The binder covers a patch where strands, loops and helices meet on a group II intron maturase-specific domain protein from Chthoniobacter flavus. The surface is rich in aromatic side chains, and the binder, 68 residues folded into four helices, lies across them. Every structure and outcome here is a computer prediction, untested in the lab.

Target sequence: MKERLARWLQSRGLALNETKTRVVQSCESGFEFLGFTFRWQQSKKGTPYVHTEPSPAAKQSLRNRVRELTRRSTTWRVTGQTVHEINQVTRGWGNYFALAHYHRSFRQLNDFVAHRLRQWLWRKHGNRSGKFKHWTNRTLFDTYGLYEMPIRMAS

Starting binder: SPSFEDYMNNPDAEEFMRLLVELRRAMAEGDDARVEEILDQMEAIARANGLDPALIRRAGQAMRDRIQ

Predicted starting complex, target first:
């Protein structure tokens, strides 16, 4: 019974402390629910807290959607339409996951999305002298209107 | 596996995250009655969405033990 419960909890990312005198805080992996990963962590001062971040599957889902919108076969589309469709996906994803400890995940995914759009523009317009260098992340966010998910908590 | 769009259209997701924030505050304030109310609500959401509610109760206890 106890081993069966322990296996079940472990499949959910939880651990059952054994009664055989282990006075050790176990390092639990946490659990996933509603697209979030919940993990026990400690601050730099050693204060424990529950870290909440987008799950790996949720992040992969965003990547996959952006890949679909930026495939080589879509370069016939007007750039503004492609940016608009990307923004619909990233705004929705970002609004939902803004409830979490999101800044690292948002930074990583903003970089991914910008990179995909840059490559898409490269394929669409060809390798003309210097054009790829002009599509900096800042230009894509500011000039092309690519949505940038926030990388700081709102105060 | 479910996509984030499935979660975005699920009102339980927003409520669960709101309750998680309130749970942390109630635990930090030592409001045990409020903690139990919040855990009951989170367990109901877990049950409705196919997660074993015992995971919520155990996670809440582990959080309480770590705060104290």
């Amino acid at each position: 019974m106890k081993e069966r419960l322990a296996r079940w909890l472990q499949s959910r990312g939880l651990a059952l402390n054994e009664t055989k005198t282990r006075v050790v805080q176990s390092c639990e992996s946490g659990f996933e629910f509603l697209g979030f990963t919940f993990r026990w962590q400690q601050s730099k001062k050693g204060t424990p807290y529950v870290h909440t971040e987008p799950s790996p599957a949720a992040k992969q889902s965003l990547r996959n959607r952006v890949r679909e919108l930026t495939r080589r076969s879509t370069t016939w589309r007007v750039t503004g339409q492609t940016v608009h469709e990307i923004n619909q996906v990233t705004r929705g994803w970002g609004n939902y996951f803004a409830l979490a400890h999101y800044h690292r995940s948002f930074r990583q995914l903003n970089d991914f999305v910008a990179h995909r759009l840059r490559q898409w523009l490269w394929r669409k317009h060809g390798n003309r002298s210097g054009k790829f260098k002009h599509w900096t992340n800042r230009t894509l966010f500011d000039t092309y209107g690519l949505y940038e998910m926030p990388i700081r908590m709102a105060s | 596996s479910p996509s984030f769009e499935d979660y975005m259209n699920n009102p339980d997701a927003e409520e669960f995250m709101r309750l998680l924030v309130e749970l942390r505050r109630a635990m930090a304030e030592g409001d045990d009655a409020r903690v139990e109310e919040i855990l009951d609500q989170m367990e109901a959401i877990a049950r409705a969405n196919g997660l074993d509610p015992a995971l919520i109760r155990r996670a809440g206890q582990a959080m309480r033990d770590r705060i104290q």

Each variant is built on the reference, the best design so far, and compared with it. Mutations, always in the binder, carry forward only when a variant becomes the new reference.

## Position 66

What does leucine in place of Arg66 do? The arginine, in the fourth helix, rests on the target's Pro48.

The model predicts about the same binding, so the reference stays. The pose shifts and leucine touches the target's Trp40 as well as Pro48, but the added contact brings no evident benefit.

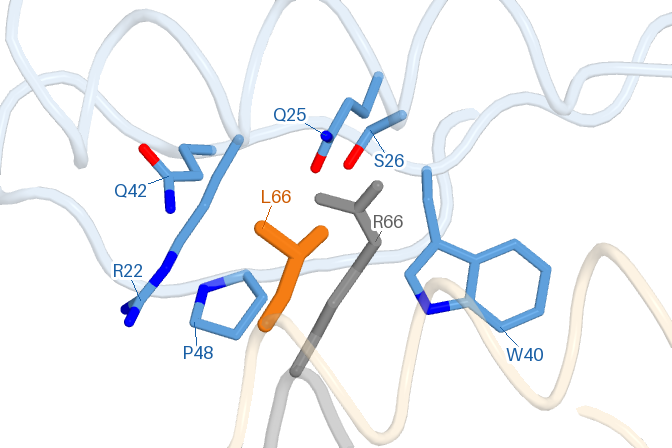
Leucine in place of Arg66 near the target's Trp40 and Pro48, with the old side chain gray, the new one orange and target residues blue. Dashes in these pictures mark polar contacts in a single prediction; the text goes by what most predictions agree on, which may be fewer bonds.

## Position 20

How does phenylalanine fare in place of Leu20, a second-helix residue lying against the target's Phe38?

The variant is predicted to bind worse. The model finds no reliable placement for it, perhaps because a rigid ring needs more room than leucine.

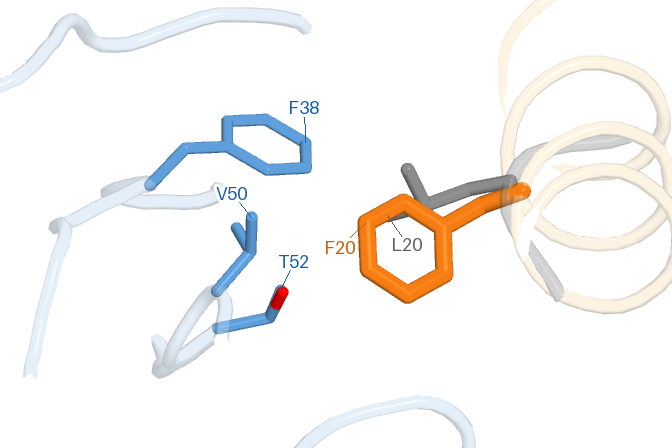
Phenylalanine in place of Leu20, overlaid on the reference pose beside the target's Phe38, Val50 and Thr52.

## Positions 5, 7, 51 and 52

What happens with glycine in place of Glu5, phenylalanine in place of Tyr7, isoleucine in place of Leu51 and glutamate in place of Asp52? In the first helix, Glu5 forms a salt bridge with the target's Arg65, and Tyr7 meets its Leu34, Gly35 and Tyr96. In a binder loop, Leu51 touches the target's Phe31 and Phe33, while Asp52 has no regular partner.

Together they are expected to reduce affinity, and the pose becomes uncertain. Glycine removes the salt bridge and may loosen the helix, but no single mutation can be blamed.

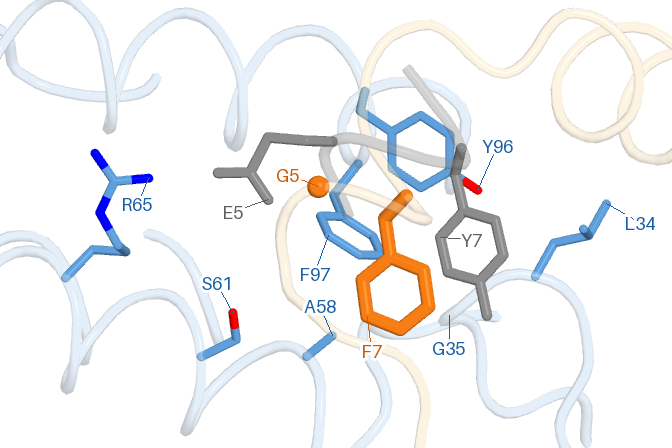
Phenylalanine in place of Tyr7 and glycine in place of Glu5, with the target's Leu34, Arg65 and Tyr96.

## Positions 1, 16, 46 and 58

What about glycine in place of Ser1, leucine in place of Phe16, aspartate in place of Ala46 and phenylalanine in place of Arg58? Phe16, in the second helix, sits against the target's Phe33, Leu34 and Phe38. Ala46, in the third, grazes Phe33. Ser1 and Arg58 make no lasting contact.

By the model, this variant is less likely to bind, and it has no dependable pose. Losing a ring and adding a charge beside the same hydrophobic patch could both contribute.

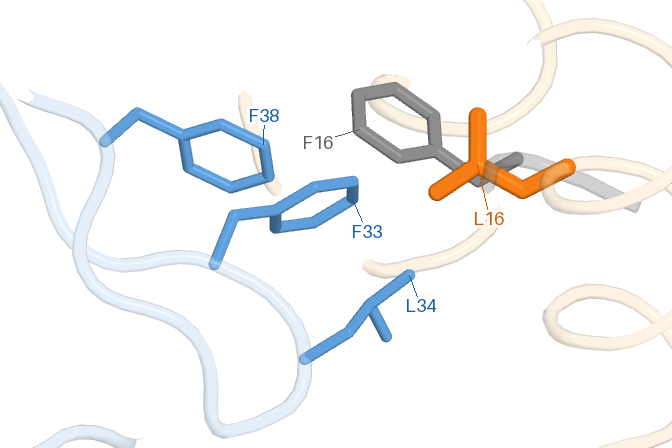
Leucine in place of Phe16, overlaid on the reference pose with the target's Phe33, Leu34 and Phe38.

## Positions 4, 24, 51 and 58

What comes of serine in place of Phe4, valine in place of Arg24, phenylalanine in place of Leu51 and methionine in place of Arg58? Phe4, in the first helix, leans on the target's Val89 and Trp93. Arg24 brushes the target's His101, Leu51 covers its Phe31 and Phe33, and Arg58 has no steady partner.

The combination is predicted to impair binding and leaves the placement unresolved. Small, polar serine seems a poor cover for tryptophan, though the other mutations may share responsibility.

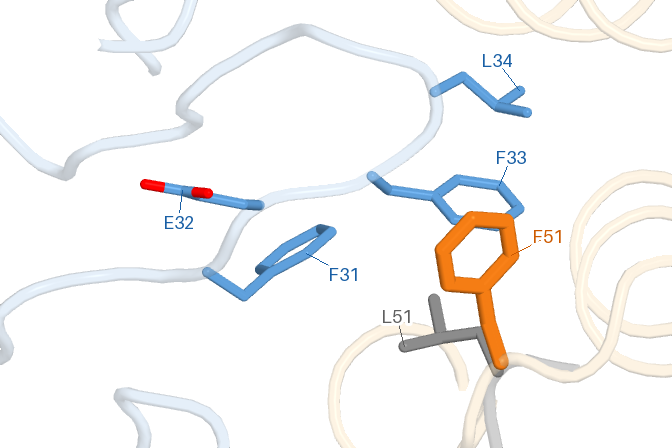
Phenylalanine in place of Leu51, overlaid on the reference pose near the target's Phe31 and Phe33.

## Position 20 again

How does tyrosine in place of Leu20 suit the spot against the target's Phe38?

Affinity is expected to fall, and no trustworthy pose emerges. Both rings tried here fare worse than leucine, which suggests a space suited to a smaller aliphatic side chain.

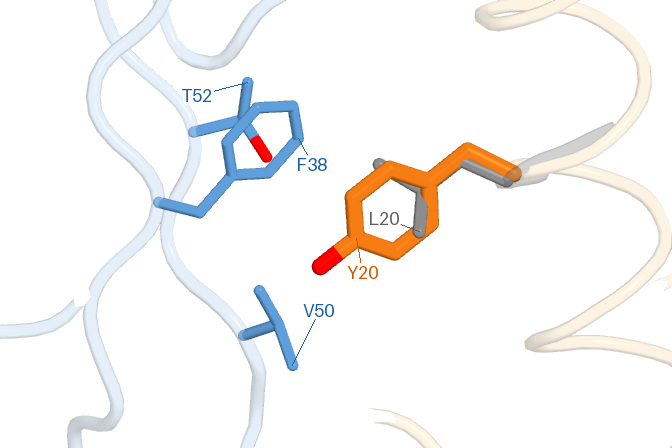
Tyrosine in place of Leu20, overlaid on the reference pose beside the target's Phe38, Val50 and Thr52.

## Position 52

What does reversing a charge do, with lysine in place of Asp52? This loop aspartate has no consistent contact with the target.

Predicted binding is essentially unchanged, and the reference stays. In a shifted pose, lysine just reaches the target's Glu18, and the binder's Phe4 picks up the target's Ser61. The opposite charges probably meet too fleetingly to matter.

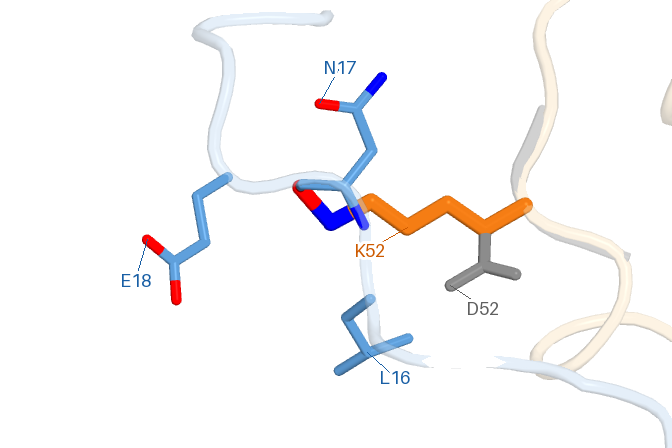
Lysine in place of Asp52 near the target's Asn17 and Glu18, with the old binder overlaid on the new pose.

## Position 13

What is the effect of aspartate in place of Ala13? This second-helix alanine nestles against the target's Leu34 and Tyr96.

The mutation is predicted to impair binding, and the model cannot settle on a pose. A carboxylate here would probably be crowded and cut off from water, with no positive partner to compensate.

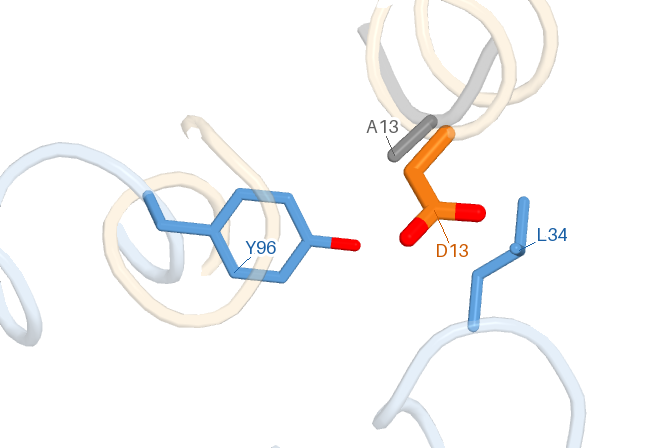
Aspartate in place of Ala13, overlaid on the reference pose with the target's Leu34 and Tyr96.

## Position 16

How does lysine fare in place of Phe16, whose ring lies among the target's Phe33, Leu34 and Phe38?

It probably binds worse, though this prediction is less certain, and its placement is unclear. A flexible, charged chain is unlikely to fill a hydrophobic hollow as the ring does.

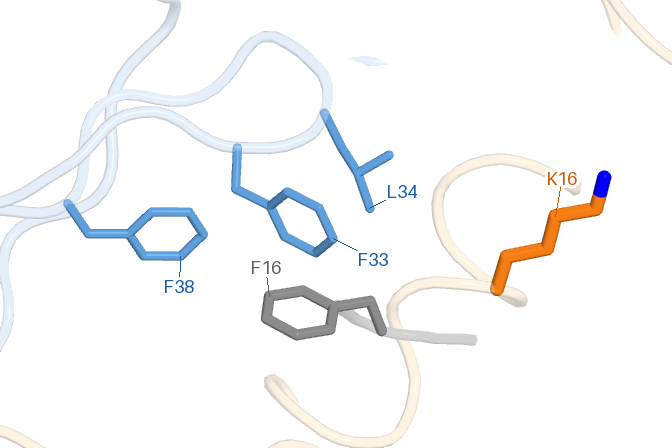
Lysine in place of Phe16, overlaid on the reference pose with the target's Phe33, Leu34 and Phe38.

## Position 51

What follows from alanine in place of Leu51, the loop residue touching the target's Phe31 and Phe33?

The model rates the variant less likely to bind and gives it no firm pose. A methyl group is presumably too short to span both rings.

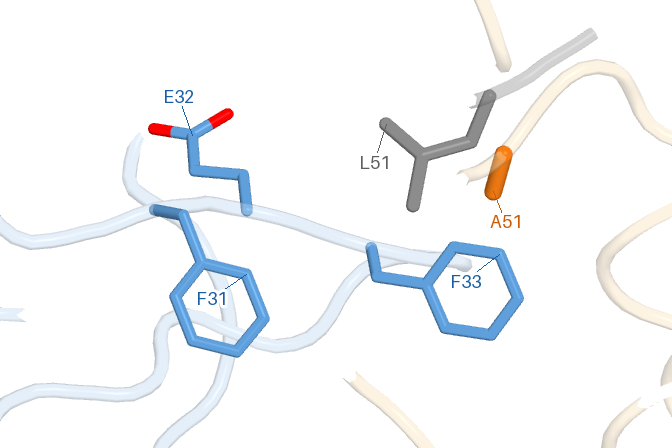
Alanine in place of Leu51, with the target's Phe31, Glu32 and Phe33.

## Position 59

What does methionine in place of Ala59 do? The alanine, in the fourth helix, touches the target's Trp40.

This mutation is expected to enhance affinity greatly, and the variant becomes the reference. The pose adjusts, and methionine reaches the target's Phe31 and Val50 while keeping Trp40. Its long, flexible, nonpolar chain likely fills space that alanine leaves empty.

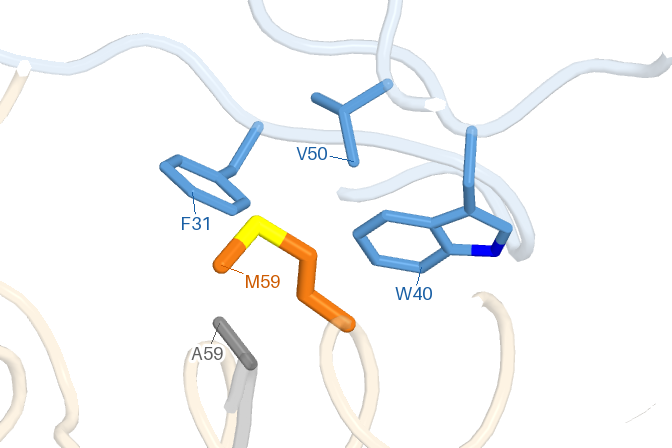
Methionine in place of Ala59, among the target's Phe31, Trp40 and Val50.

## Position 4

With Met59 on board, how does leucine fare in place of Phe4, which rests on the target's Val89 and Trp93?

It is predicted to bind worse. The binder shifts, and leucine keeps only Trp93. The smaller side chain seems to give up Val89 without finding anything in return in this pose.

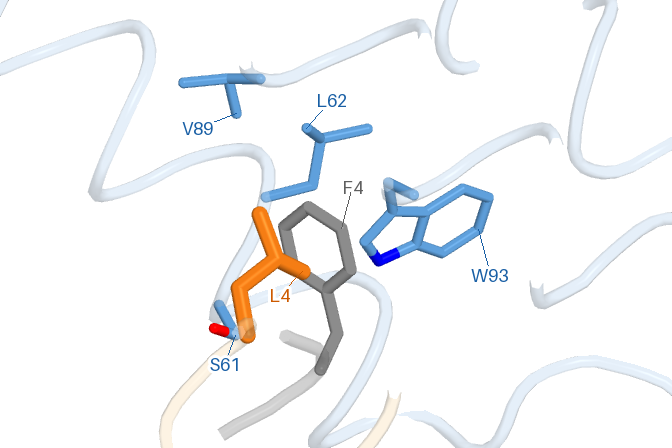
Leucine in place of Phe4 near the target's Val89 and Trp93, with the old binder overlaid on the new pose.

## Position 17

What happens with alanine in place of Met17? In the reference, this second-helix methionine contacts the target's Phe38, Thr52 and Leu99.

The model predicts far worse binding. The pose moves, and alanine only skims the target's Phe36 and Leu99. Although the binder's Phe16 gains the target's Leu34, shortening the methionine probably leaves a cavity in the middle of the interface.

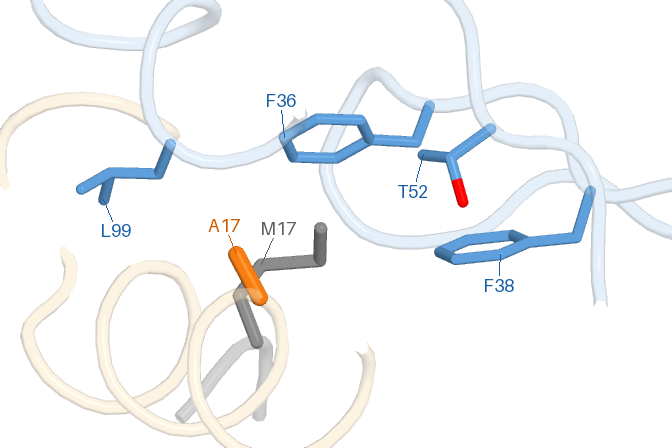
Alanine in place of Met17, with the target's Phe36, Phe38, Thr52 and Leu99.

## Positions 4, 24, 55 and 62

What about leucine in place of Phe4 together with glutamine in place of Arg24, threonine in place of Leu55 and glutamate in place of Ala62? Phe4 touches the target's Val89 and Trp93, and Arg24 now hydrogen-bonds to the backbone of its Val50. In the fourth helix, Leu55 meets the target's Phe31 and Ala62 its Trp40.

The set is predicted to improve binding, and all four mutations enter the reference. In a shifted pose, Leu4 contacts the target's Ser61, Trp93 and Phe97, and Gln24 lies on its Tyr49. Thr55 and Glu62 keep their predecessors' partners. The binder's Glu14 gains the target's Leu99, and Met63 and Arg66 gain Trp40. Meanwhile Met59 loses Trp40, and both Met59 and Met63 lose Val50.

Leu4 alone is predicted to impair binding, so the benefit seems to depend on its companions, though their separate roles are unknown.

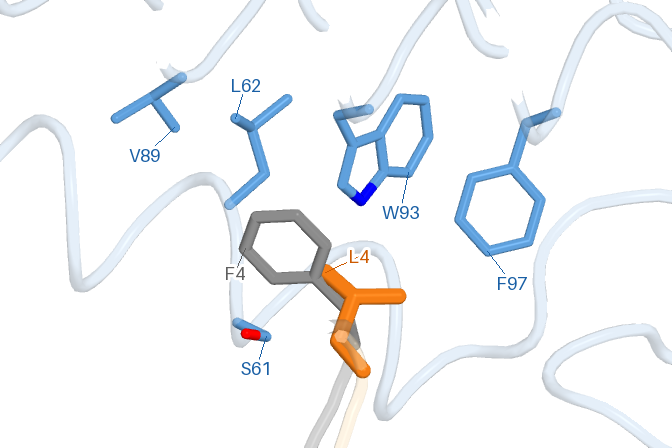
Leucine in place of Phe4, with the target's Ser61, Val89, Trp93 and Phe97.

## Position 14

What does alanine do in place of Glu14, a second-helix residue resting on the target's Leu99?

Expected affinity holds about level, so Glu14 stays. Alanine still touches Leu99, suggesting that this contact needs little beyond the base of the side chain.

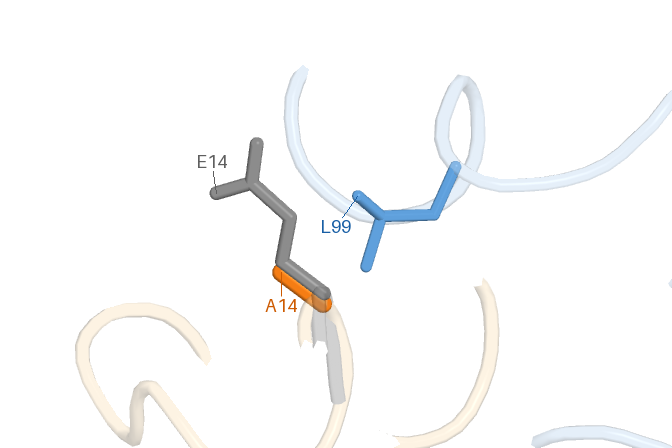
Alanine in place of Glu14 beside the target's Leu99, with the old binder overlaid on the new pose.

## Position 58

How does glutamine fare in place of Arg58, a fourth-helix residue with no stable target contact?

The variant is predicted to bind better and becomes the reference. Glutamine settles on the target's Ala15 and Val24. The binder's Asp52 forms a salt bridge with the target's Arg22, while Ala54 gains the target's Val24 and Thr55 its Gln25. Met59 loses Phe31. A shorter, neutral side chain may let this helix sit closer to the target's strands.

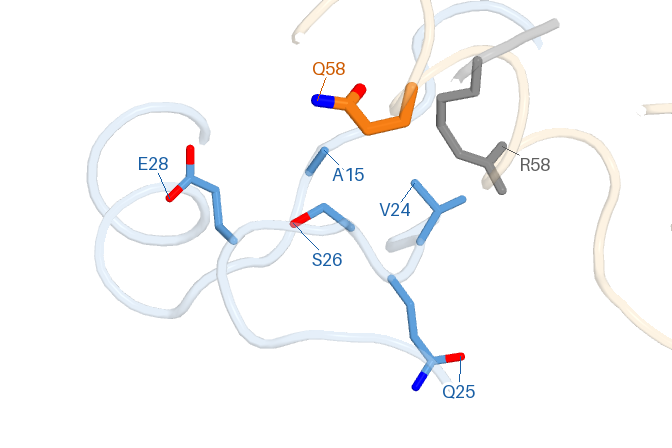
Glutamine in place of Arg58, near the target's Ala15, Val24 and Gln25.

## Positions 14, 45, 46 and 51

What comes of lysine in place of Glu14, glutamine in place of Ile45, phenylalanine in place of Ala46 and alanine in place of Leu51? Glu14 touches the target's Leu99. The others surround its Phe33: Ile45 presses against it, Ala46 grazes it, and Leu51 bridges it and Phe31.

The combination is expected to reduce affinity sharply. The pose shifts, and Lys14 keeps Leu99, but Gln45 hardly reaches Phe33 and Ala51 loses Phe31. Phe46 contacts the target's Val23, Phe31 and Phe33, and the binder's Phe16 and Met59 gain Phe31. However, the recently gained contacts of Asp52, Ala54 and Thr55 vanish. Ala51 is a plausible contributor, given its earlier result alone, but the others may matter too.

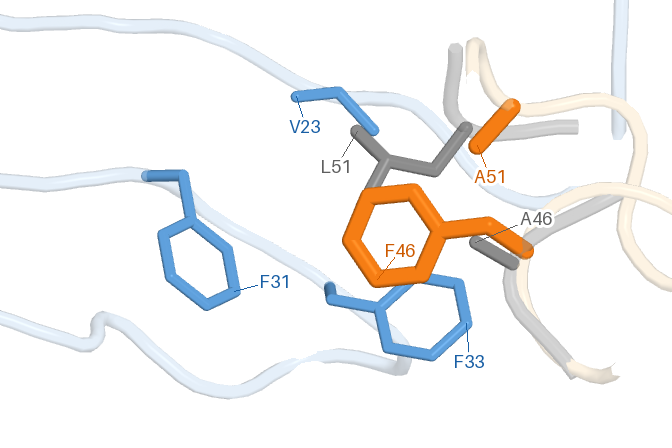
Alanine in place of Leu51 and phenylalanine in place of Ala46 near the target's Val23, Phe31 and Phe33, with the old binder overlaid on the new pose.

## What the predictions favor

The best design carries Leu4, Gln24, Thr55, Gln58, Met59 and Glu62. It is predicted to bind far better than the starting binder, with a confidently modelled interface.

Final binder: SPSLEDYMNNPDAEEFMRLLVELQRAMAEGDDARVEEILDQMEAIARANGLDPATIRQMGQEMRDRIQ

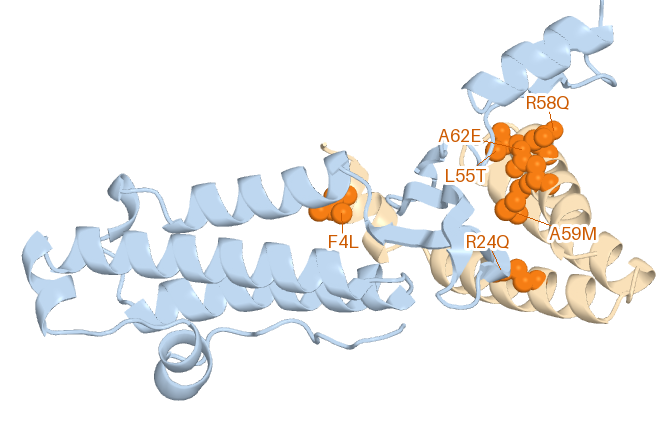
The final complex, with the target pale blue, the binder pale orange and side chains that differ from the start as orange spheres.

The predictions favor a fitted hydrophobic center: methionine at binder position 17 against the target's Phe36, Phe38 and Leu99, leucine at 20 on Phe38, and leucine at 51 across Phe31 and Phe33. Small Ala13 suits the target's Leu34 and Tyr96, and aromatic Phe16 probably suits its Phe33 and Phe38. The binder's Leu4, Tyr7 and Met8 cover the region around the target's Trp93 and Tyr96, though Leu4 is favored only alongside other mutations.

In the fourth helix, the largest predicted gain comes from long, nonpolar methionine at 59, which ends up against the target's Cys27 and Val50. Neutral glutamine is favored over arginine at 58. The binder's Glu62, Met63 and Arg66 gather around the target's Trp40. At the rim, Asp52 pairs with the target's Arg22 and Arg66 with its Glu28, although Glu62 also lies near that negative charge. Single swaps at 14, 52 and 66 make little predicted difference in the designs where they are tried.

The predictions argue against rings at 20, trimming 17 or 51 to alanine, a negative charge at 13 and probably a positive one at 16.